Researcher: The target is E3 ubiquitin-protein ligase RNF181, from Hydroidolina.

Target sequence: MSTQSNNVESWDSLEIARIFLATFQMSEELESSLQGKIKNPPASKQFLANLSTVCRKSESCPICLKVFEEKSLVKELPKCKHSFHATCILPWLYKTNTCPMCRYEYPTDDFEYEEKRRLKEKESQREEMLEELHNSMFS

Starting minibinder: SEREEAAREFEKDMEAMEKIIEEARKSPDGKPTKSQIKRYRKHSRRIAKLHKKGLLSKEMQLKFASANIRYNAILLN

Structure prediction before any mutation:
Amino acid sequence: MSTQSNNVESWDSLEIARIFLATFQMSEELESSLQGKIKNPPASKQFLANLSTVCRKSESCPICLKVFEEKSLVKELPKCKHSFHATCILPWLYKTNTCPMCRYEYPTDDFEYEEKRRLKEKESQREEMLEELHNSMFS
Amino acid sequence: SEREEAAREFEKDMEAMEKIIEEARKSPDGKPTKSQIKRYRKHSRRIAKLHKKGLLSKEMQLKFASANIRYNAILLN
């Protein structure tokens, strides 16, 4: 578990493929939207202030490719658990509320964006509930 | 072998992408030019095709993802 050689091999092939596609697709989307507004707002000030500092060794930051040193200030994103140097991830989150590796969305201070996201989530839950009701009525 | 040929093609495309990232980071406005965007996209799409063929190792996939993360950071400037 703690061996340095297992960092890449310990990762699930499916997870690596998802990260590959997510970062590639983000490039395509950002290039397309450069003529328009950026879709995702910055992460919230509270989220940034409370972002967990962790101890990592023998792993590499996905942004700069440099190995985490014992004294490195390393931040871990709470849901996806991806880790980065603080100096790498904080500038990123100041611009967009997504994980650079998997695009998971974190809280923002943008009220309009958060309201849209909340309504979208409610609509999806309602649609799932209606599908479950429909299926149970016809089986 | 097909896998060895893909590895050579991967390294060539990755080298070009890394060069573009370095050049774009040094630009006056901190953003890539339209020419750099077009070139980066061409190389990245070639690597994506190799991935569809199952020819990329886990390490290659992560190396490509890291380059994309750094490039995406520049696009967000």
């Amino acid at each position: 578990m703690s061996t340095q050689s297992n960092n890449v091999e310990s990762w699930d092939s499916l997870e690596i493929a998802r990260i590959f596609l997510a970062t590639f697709q983000m490039s395509e989307e950002l290039e397309s939207s450069l003529q328009g507004k950026i879709k995702n707002p910055p992460a919230s000030k509270q989220f940034l202030a409370n972002l967990s500092t962790v101890c990592r060794k023998s792993e590499s930051c996905p942004i700069c490719l440099k190995v985490f040193e014992e004294k490195s200030l390393v931040k871990e994103l709470p849901k996806c658990k991806h880790s980065f140097h603080a100096t790498c991830i904080l500038p990123w989150l100041y611009k967009t509320n997504t994980c650079p590796m998997c695009r998971y969305e974190y809280p923002t201070d943008d009220f309009e964006y958060e309201e849209k996201r909340r309504l979208k989530e409610k609509e999806s839950q309602r649609e799932e509930m209606l599908e479950e009701l429909h299926n149970s009525m016809f089986s | 072998s097909e896998r060895e040929e893909a590895a050579r093609e991967f390294e060539k495309d990755m080298e070009a992408m890394e060069k573009i990232i370095e050049e774009a980071r040094k630009s006056p406005d901190g953003k890539p030019t339209k020419s750099q965007i077009k070139r980066y996209r061409k190389h990245s799409r070639r690597i994506a095709k190799l991935h569809k063929k199952g020819l990329l190792s886990k390490e290659m996939q992560l190396k490509f993802a890291s380059a994309n993360i750094r490039y995406n950071a520049i696009l967000l400037n």

Every structure and binding outcome here is computed, not measured.

What happens with phenylalanine in place of the binder's Glu59, which only grazes target Val8?

Modeller: Predicted binding is essentially unchanged, so glutamate stays. The ring rests on Val8, but this peripheral contact seems to add little.

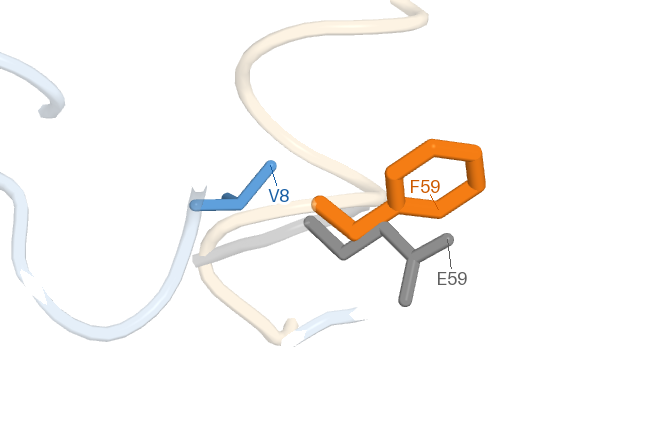
Phenylalanine in place of Glu59 near target Val8, with the old side chain gray, the new orange and target residues blue. Here and below, any dashes link polar atoms that lie close in one sampled model; some don't hold up in repeat predictions, and the text doesn't count them.

Researcher: What about arginine in place of Ser44, which lies against target Phe24, and serine in place of Asn68, which hydrogen-bonds to target Thr23?

Modeller: The pair is predicted to improve binding, and both carry forward. Arg44 keeps the Phe24 contact and adds a salt bridge to target Glu31, while Ser68 touches Thr23 without the hydrogen bond. The new charge pairing may help, although binder Arg45 loses its bridge to target Glu28 and neither change is isolated.

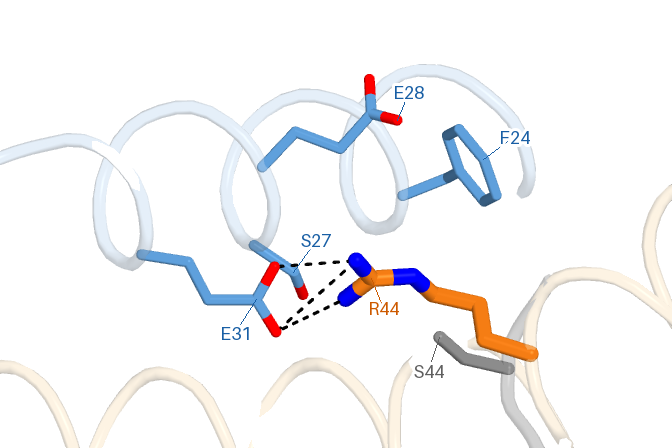
Arginine in place of Ser44, with target Phe24 and Glu31.

Researcher: Next is phenylalanine in place of Leu62, which contacts target Val8, Trp11 and Ile16, with alanine in place of Asn77, which hydrogen-bonds to target Lys95.

Modeller: That is a predicted loss against the best design so far, so both are dropped. Phe62 misses Ile16, and alanine cannot hydrogen-bond through its side chain. Either could matter.

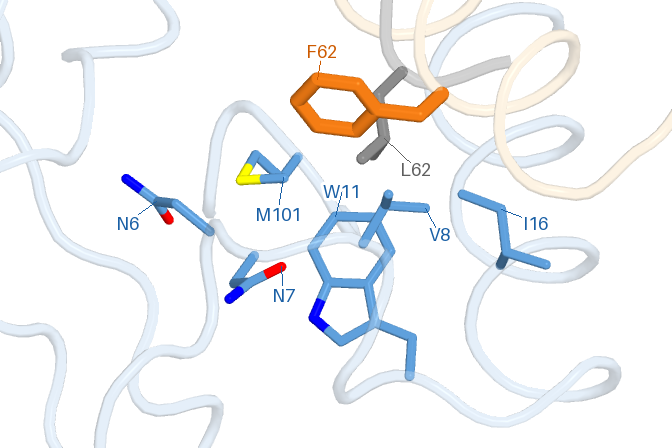
Phenylalanine in place of Leu62, with target Val8, Trp11 and Ile16.

Researcher: And isoleucine in place of that same Leu62, alone?

Modeller: It is predicted to impair binding, so leucine remains. Isoleucine keeps target Trp11 and Ile16 but loses Val8, and binder Asn72 loses a hydrogen bond to the backbone of target Ser27. Branching close to the backbone may fit poorly in this helix.

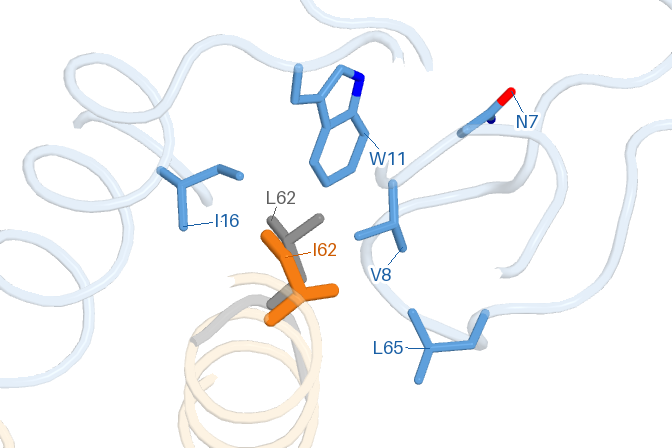
Isoleucine in place of Leu62, with target Val8, Trp11 and Ile16.

Researcher: How does methionine fare in place of Ala73, which sits against target Trp92?

Modeller: It is predicted to stabilize the complex and joins the best design so far. Methionine reaches target Pro91 as well as Trp92. Its long, flexible side chain probably covers this nonpolar surface better than a methyl group can.

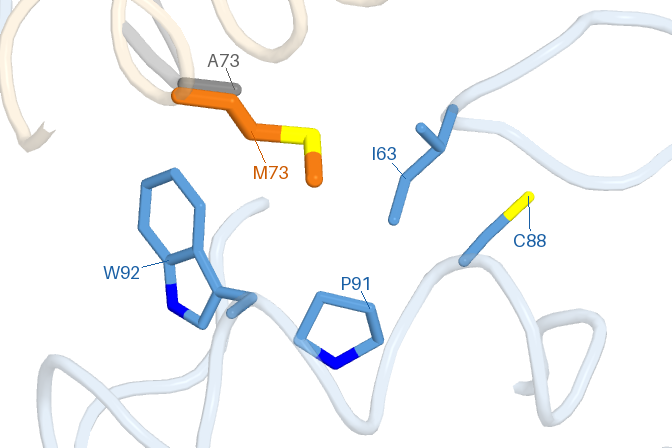
Methionine in place of Ala73, with target Pro91 and Trp92.

Researcher: Consider tryptophan in place of Arg70 and histidine in place of Asn72. Arg70 hydrogen-bonds to the backbone of target Ile63, and Asn72 to target Ser27 and the Thr23 backbone.

Modeller: The predicted loss is large, and neither is kept. Trp70 leans on target Ile63 and Cys64 without the hydrogen bond. His72 still bonds to Ser27, but not to Thr23. Extra ring contact apparently cannot replace those backbone bonds.

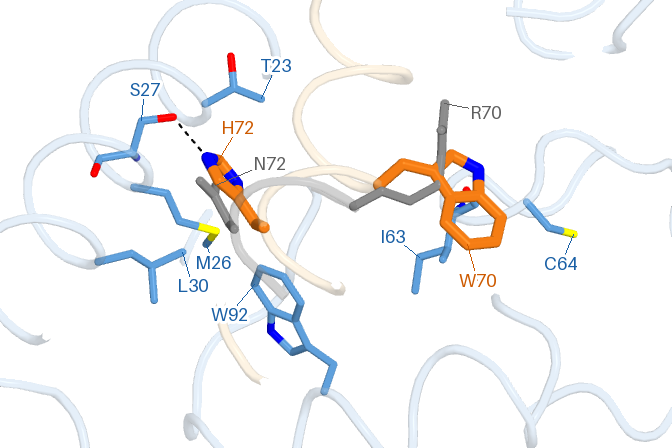
Histidine in place of Asn72 and tryptophan in place of Arg70, with target Thr23, Ser27, Ile63 and Cys64.

Researcher: What of serine in place of His51, which touches target Phe20, and valine in place of Ile69, which meets target Thr23, Ile63, Trp92 and Pro100?

Modeller: Together they are predicted to destabilize the complex and are discarded. Ser51 still touches Phe20, while Val69 no longer reaches Thr23. The smaller side chains may fill the interface less well.

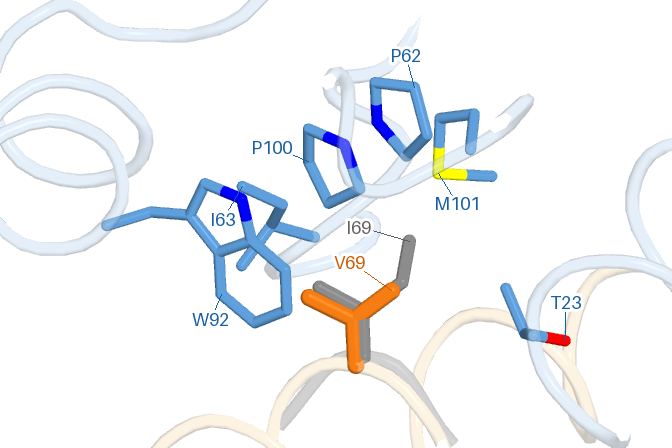
Valine in place of Ile69, with target Thr23, Ile63, Trp92 and Pro100.

Researcher: Now take phenylalanine in place of His51, beside target Phe20, and isoleucine in place of Asn72, the partner of target Thr23 and Ser27.

Modeller: These are predicted to impair binding sharply, so neither stays. Phe51 adds target Ala17 and Leu21. Ile72 retains the contacts with target Met26, Leu30 and Trp92 but loses asparagine's hydrogen bonds, possibly leaving buried polar groups unpaired.

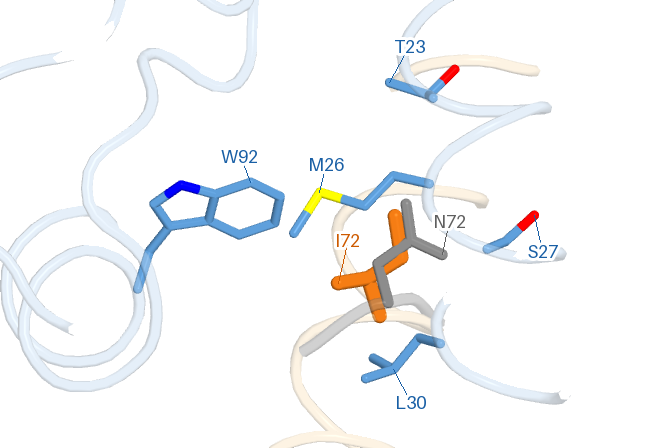
Isoleucine in place of Asn72, with target Thr23, Met26, Ser27, Leu30 and Trp92.

Researcher: Another candidate has phenylalanine in place of Tyr40, which brushes target Glu31, and tryptophan in place of Ser66, which touches target Leu65 and hydrogen-bonds to the Ile63 backbone.

Modeller: A large predicted loss rules it out. Phe40 has no lasting target contact. Trp66 spreads across target Val8, Trp11, Pro62, Leu65 and Met101, but both it and binder Arg70 lose their bonds to Ile63. The bulky ring may hold that loop away.

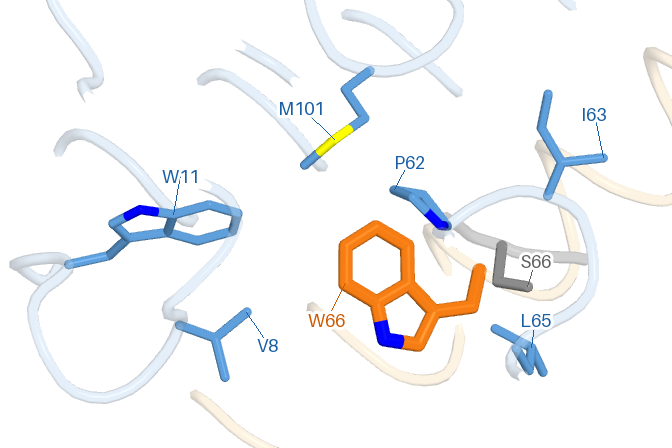
Tryptophan in place of Ser66, with target Trp11, Pro62, Ile63 and Leu65.

Researcher: What does proline do in place of Ala48, which rests on target Phe24?

Modeller: Predicted binding hardly moves, and the change is not adopted. Proline often strains a helix, but here it seems tolerated and preserves the Phe24 contact.

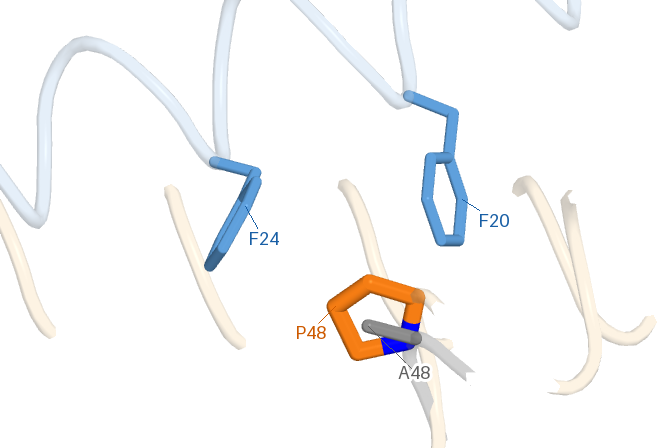
Proline in place of Ala48, with target Phe20 and Phe24.

Researcher: Suppose proline in place of Ala48 comes with valine in place of Ala65, which only skims target Ile19 and Thr23.

Modeller: This is a predicted gain, and both enter the best design so far. Val65 nestles against target Ile19 and Phe20, while Pro48 stays on Phe24. Since proline alone makes little difference, valine's fuller hydrophobic packing is the likelier cause.

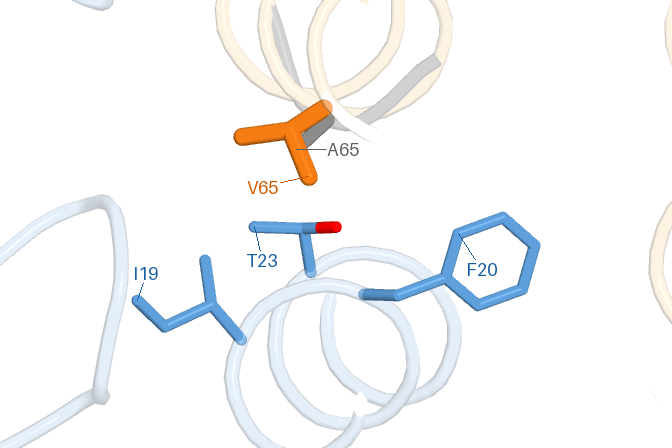
Valine in place of Ala65, with target Ile19, Phe20 and Thr23.

Researcher: How about tyrosine in place of Arg70, bonded to the target's Ile63 backbone, and aspartate in place of Met73, on target Trp92?

Modeller: They are predicted to destabilize the complex severely and are rejected. No reliable bound arrangement emerges, so the new contacts are unknown. Losing arginine's hydrogen bond or putting a charge against a nonpolar surface could be responsible.

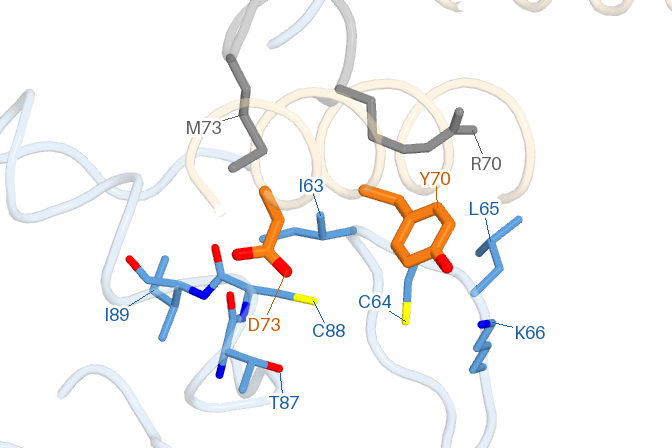
Aspartate in place of Met73 and tyrosine in place of Arg70, overlaid on the earlier pose near target Ile63, Cys64 and Cys88.

Researcher: And phenylalanine in place of His51, now touching target Ala17 and Phe20, with alanine in place of Met73, against target Trp92?

Modeller: The predicted loss is large, so both originals stay. Phe51 adds target Leu21, and Ala73 still touches Trp92. Undoing the helpful methionine probably contributes, but the contacts do not explain so big a drop.

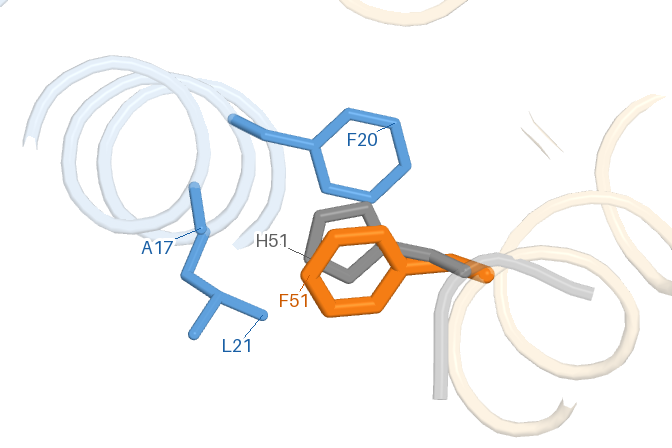
Phenylalanine in place of His51, with target Ala17, Phe20 and Leu21.

Researcher: Take tyrosine in place of Arg41, which forms a salt bridge with target Glu31, and proline in place of Ile69, which contacts target Ile63, Trp92 and Pro100.

Modeller: This candidate is predicted to impair binding greatly and is set aside. Its position on the target is uncertain. Tyrosine lacks the positive charge, and proline could distort the main contacting helix.

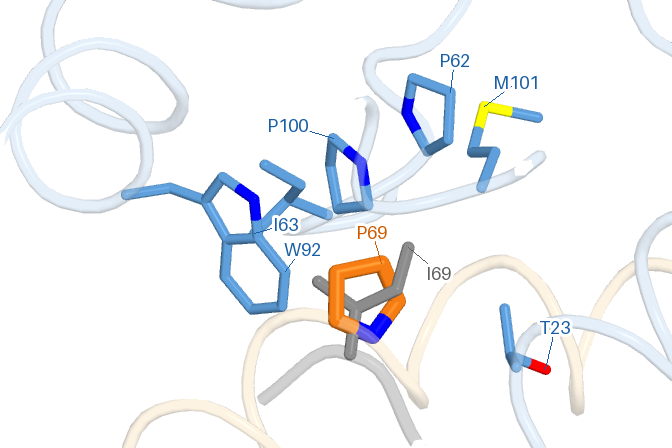
Proline in place of Ile69, overlaid on the earlier pose near target Ile63, Trp92 and Pro100.

Researcher: What about leucine in place of Arg41 and threonine in place of Tyr71? Arg41 pairs with target Glu31, and Tyr71 hydrogen-bonds to it while touching target Ser27.

Modeller: A steep predicted loss excludes both, again without a dependable bound structure. Leucine is nonpolar and threonine short, so Glu31 probably loses these polar partners.

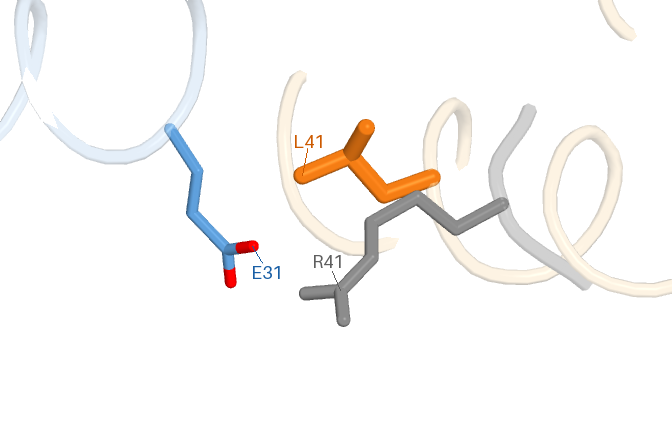
Leucine in place of Arg41, with target Glu31.

Researcher: Then there is threonine in place of Arg44, which meets target Phe24 and Glu31, with methionine in place of Arg70, bonded to the target's Ile63 backbone.

Modeller: The pair is predicted to destabilize the complex strongly, so the arginines remain. Thr44 scarcely reaches Phe24, and Met70 only grazes target Ile63 and Cys64. The missing salt bridge and hydrogen bond may each contribute.

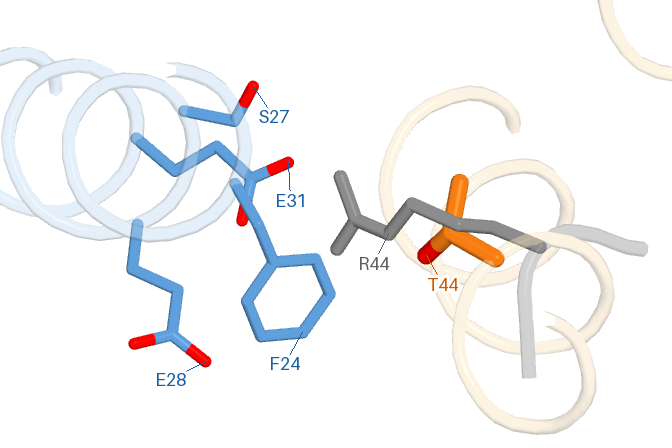
Threonine in place of Arg44, with target Phe24 and Glu31.

Researcher: What happens with aspartate in place of Pro48, on target Phe24, and isoleucine in place of the binder's Lys63, which brushes target Leu65?

Modeller: Predicted binding stays about level, and neither is adopted. Asp48 still touches Phe24, and the new isoleucine remains marginal to Leu65. Both positions appear permissive.

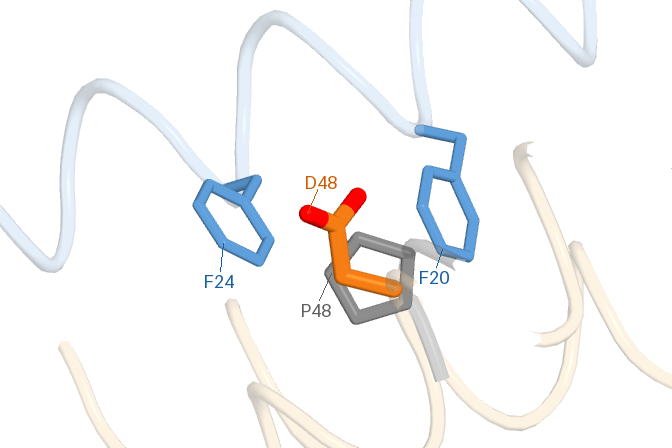
Aspartate in place of Pro48, with target Phe20 and Phe24.

Researcher: And aspartate in place of Ile69, which lies against target Ile63, Trp92 and Pro100?

Modeller: It is predicted to impair binding, so isoleucine stays. Asp69 contacts target Cys64 and Leu65 instead, and binder Ser66 loses its backbone partner at Ile63. The hydrophobic pocket probably disfavors a charge, shifting the binder.

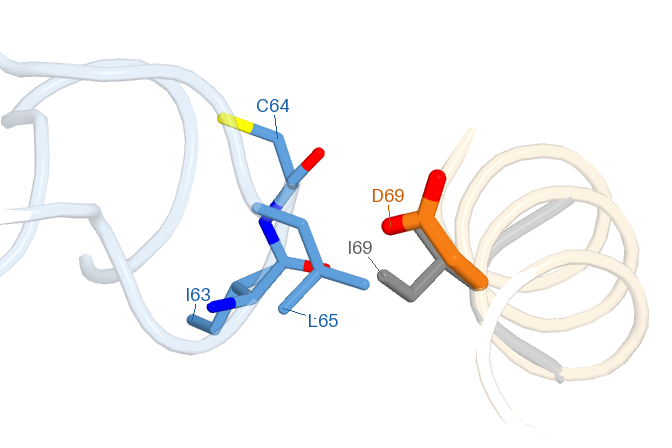
Aspartate in place of Ile69, with the old binder overlaid on the new pose near target Ile63, Cys64 and Leu65.

Researcher: How does lysine fare in place of Leu62, now touching target Val8, Trp11 and Leu65?

Modeller: There is no clear predicted gain or loss, and leucine is retained. Lysine keeps only Trp11, perhaps through its unbranched carbon chain. Its tolerance suggests that isoleucine's earlier loss reflects shape more than the missing Val8 contact.

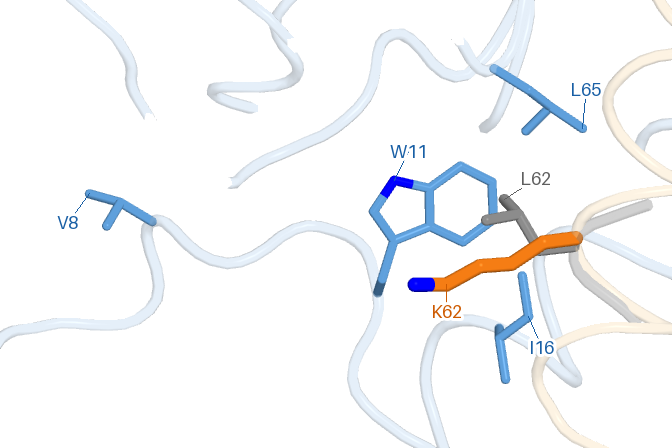
Lysine in place of Leu62, with target Val8, Trp11 and Leu65.

Researcher: Which design is best overall?

Modeller: The one carrying Arg44, Pro48, Val65, Ser68 and Met73. It is predicted to bind far better than the start, with a confidently modelled interface.

Final sequence: SEREEAAREFEKDMEAMEKIIEEARKSPDGKPTKSQIKRYRKHRRRIPKLHKKGLLSKEMQLKFVSASIRYNMILLN

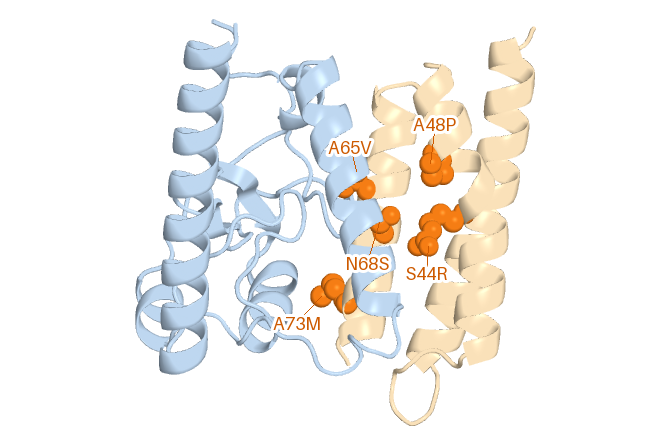
The final complex, with the target pale blue, the binder pale orange and side chains that differ from the start as orange spheres.

Researcher: What does this target want from a binder?

Modeller: The predictions favor well-fitted hydrophobic side chains on the binder: Val65 against target Ile19 and Phe20, Ile69 among target Ile63, Trp92 and Pro100, and Met73 on Trp92. They also favor polar anchors: binder Arg41, Arg44 and Tyr71 around target Glu31, Ser66 and Arg70 at the target's Ile63 backbone, and Asn72 at target Thr23 and Ser27. The evidence for those anchors comes from paired changes, so their individual worth is uncertain.

Binder positions 48, 59 and 63 look tolerant. The predictions argue against aspartate at 69, isoleucine at 62, and trading the polar anchors for bulky or nonpolar side chains, even when those touch more of the target.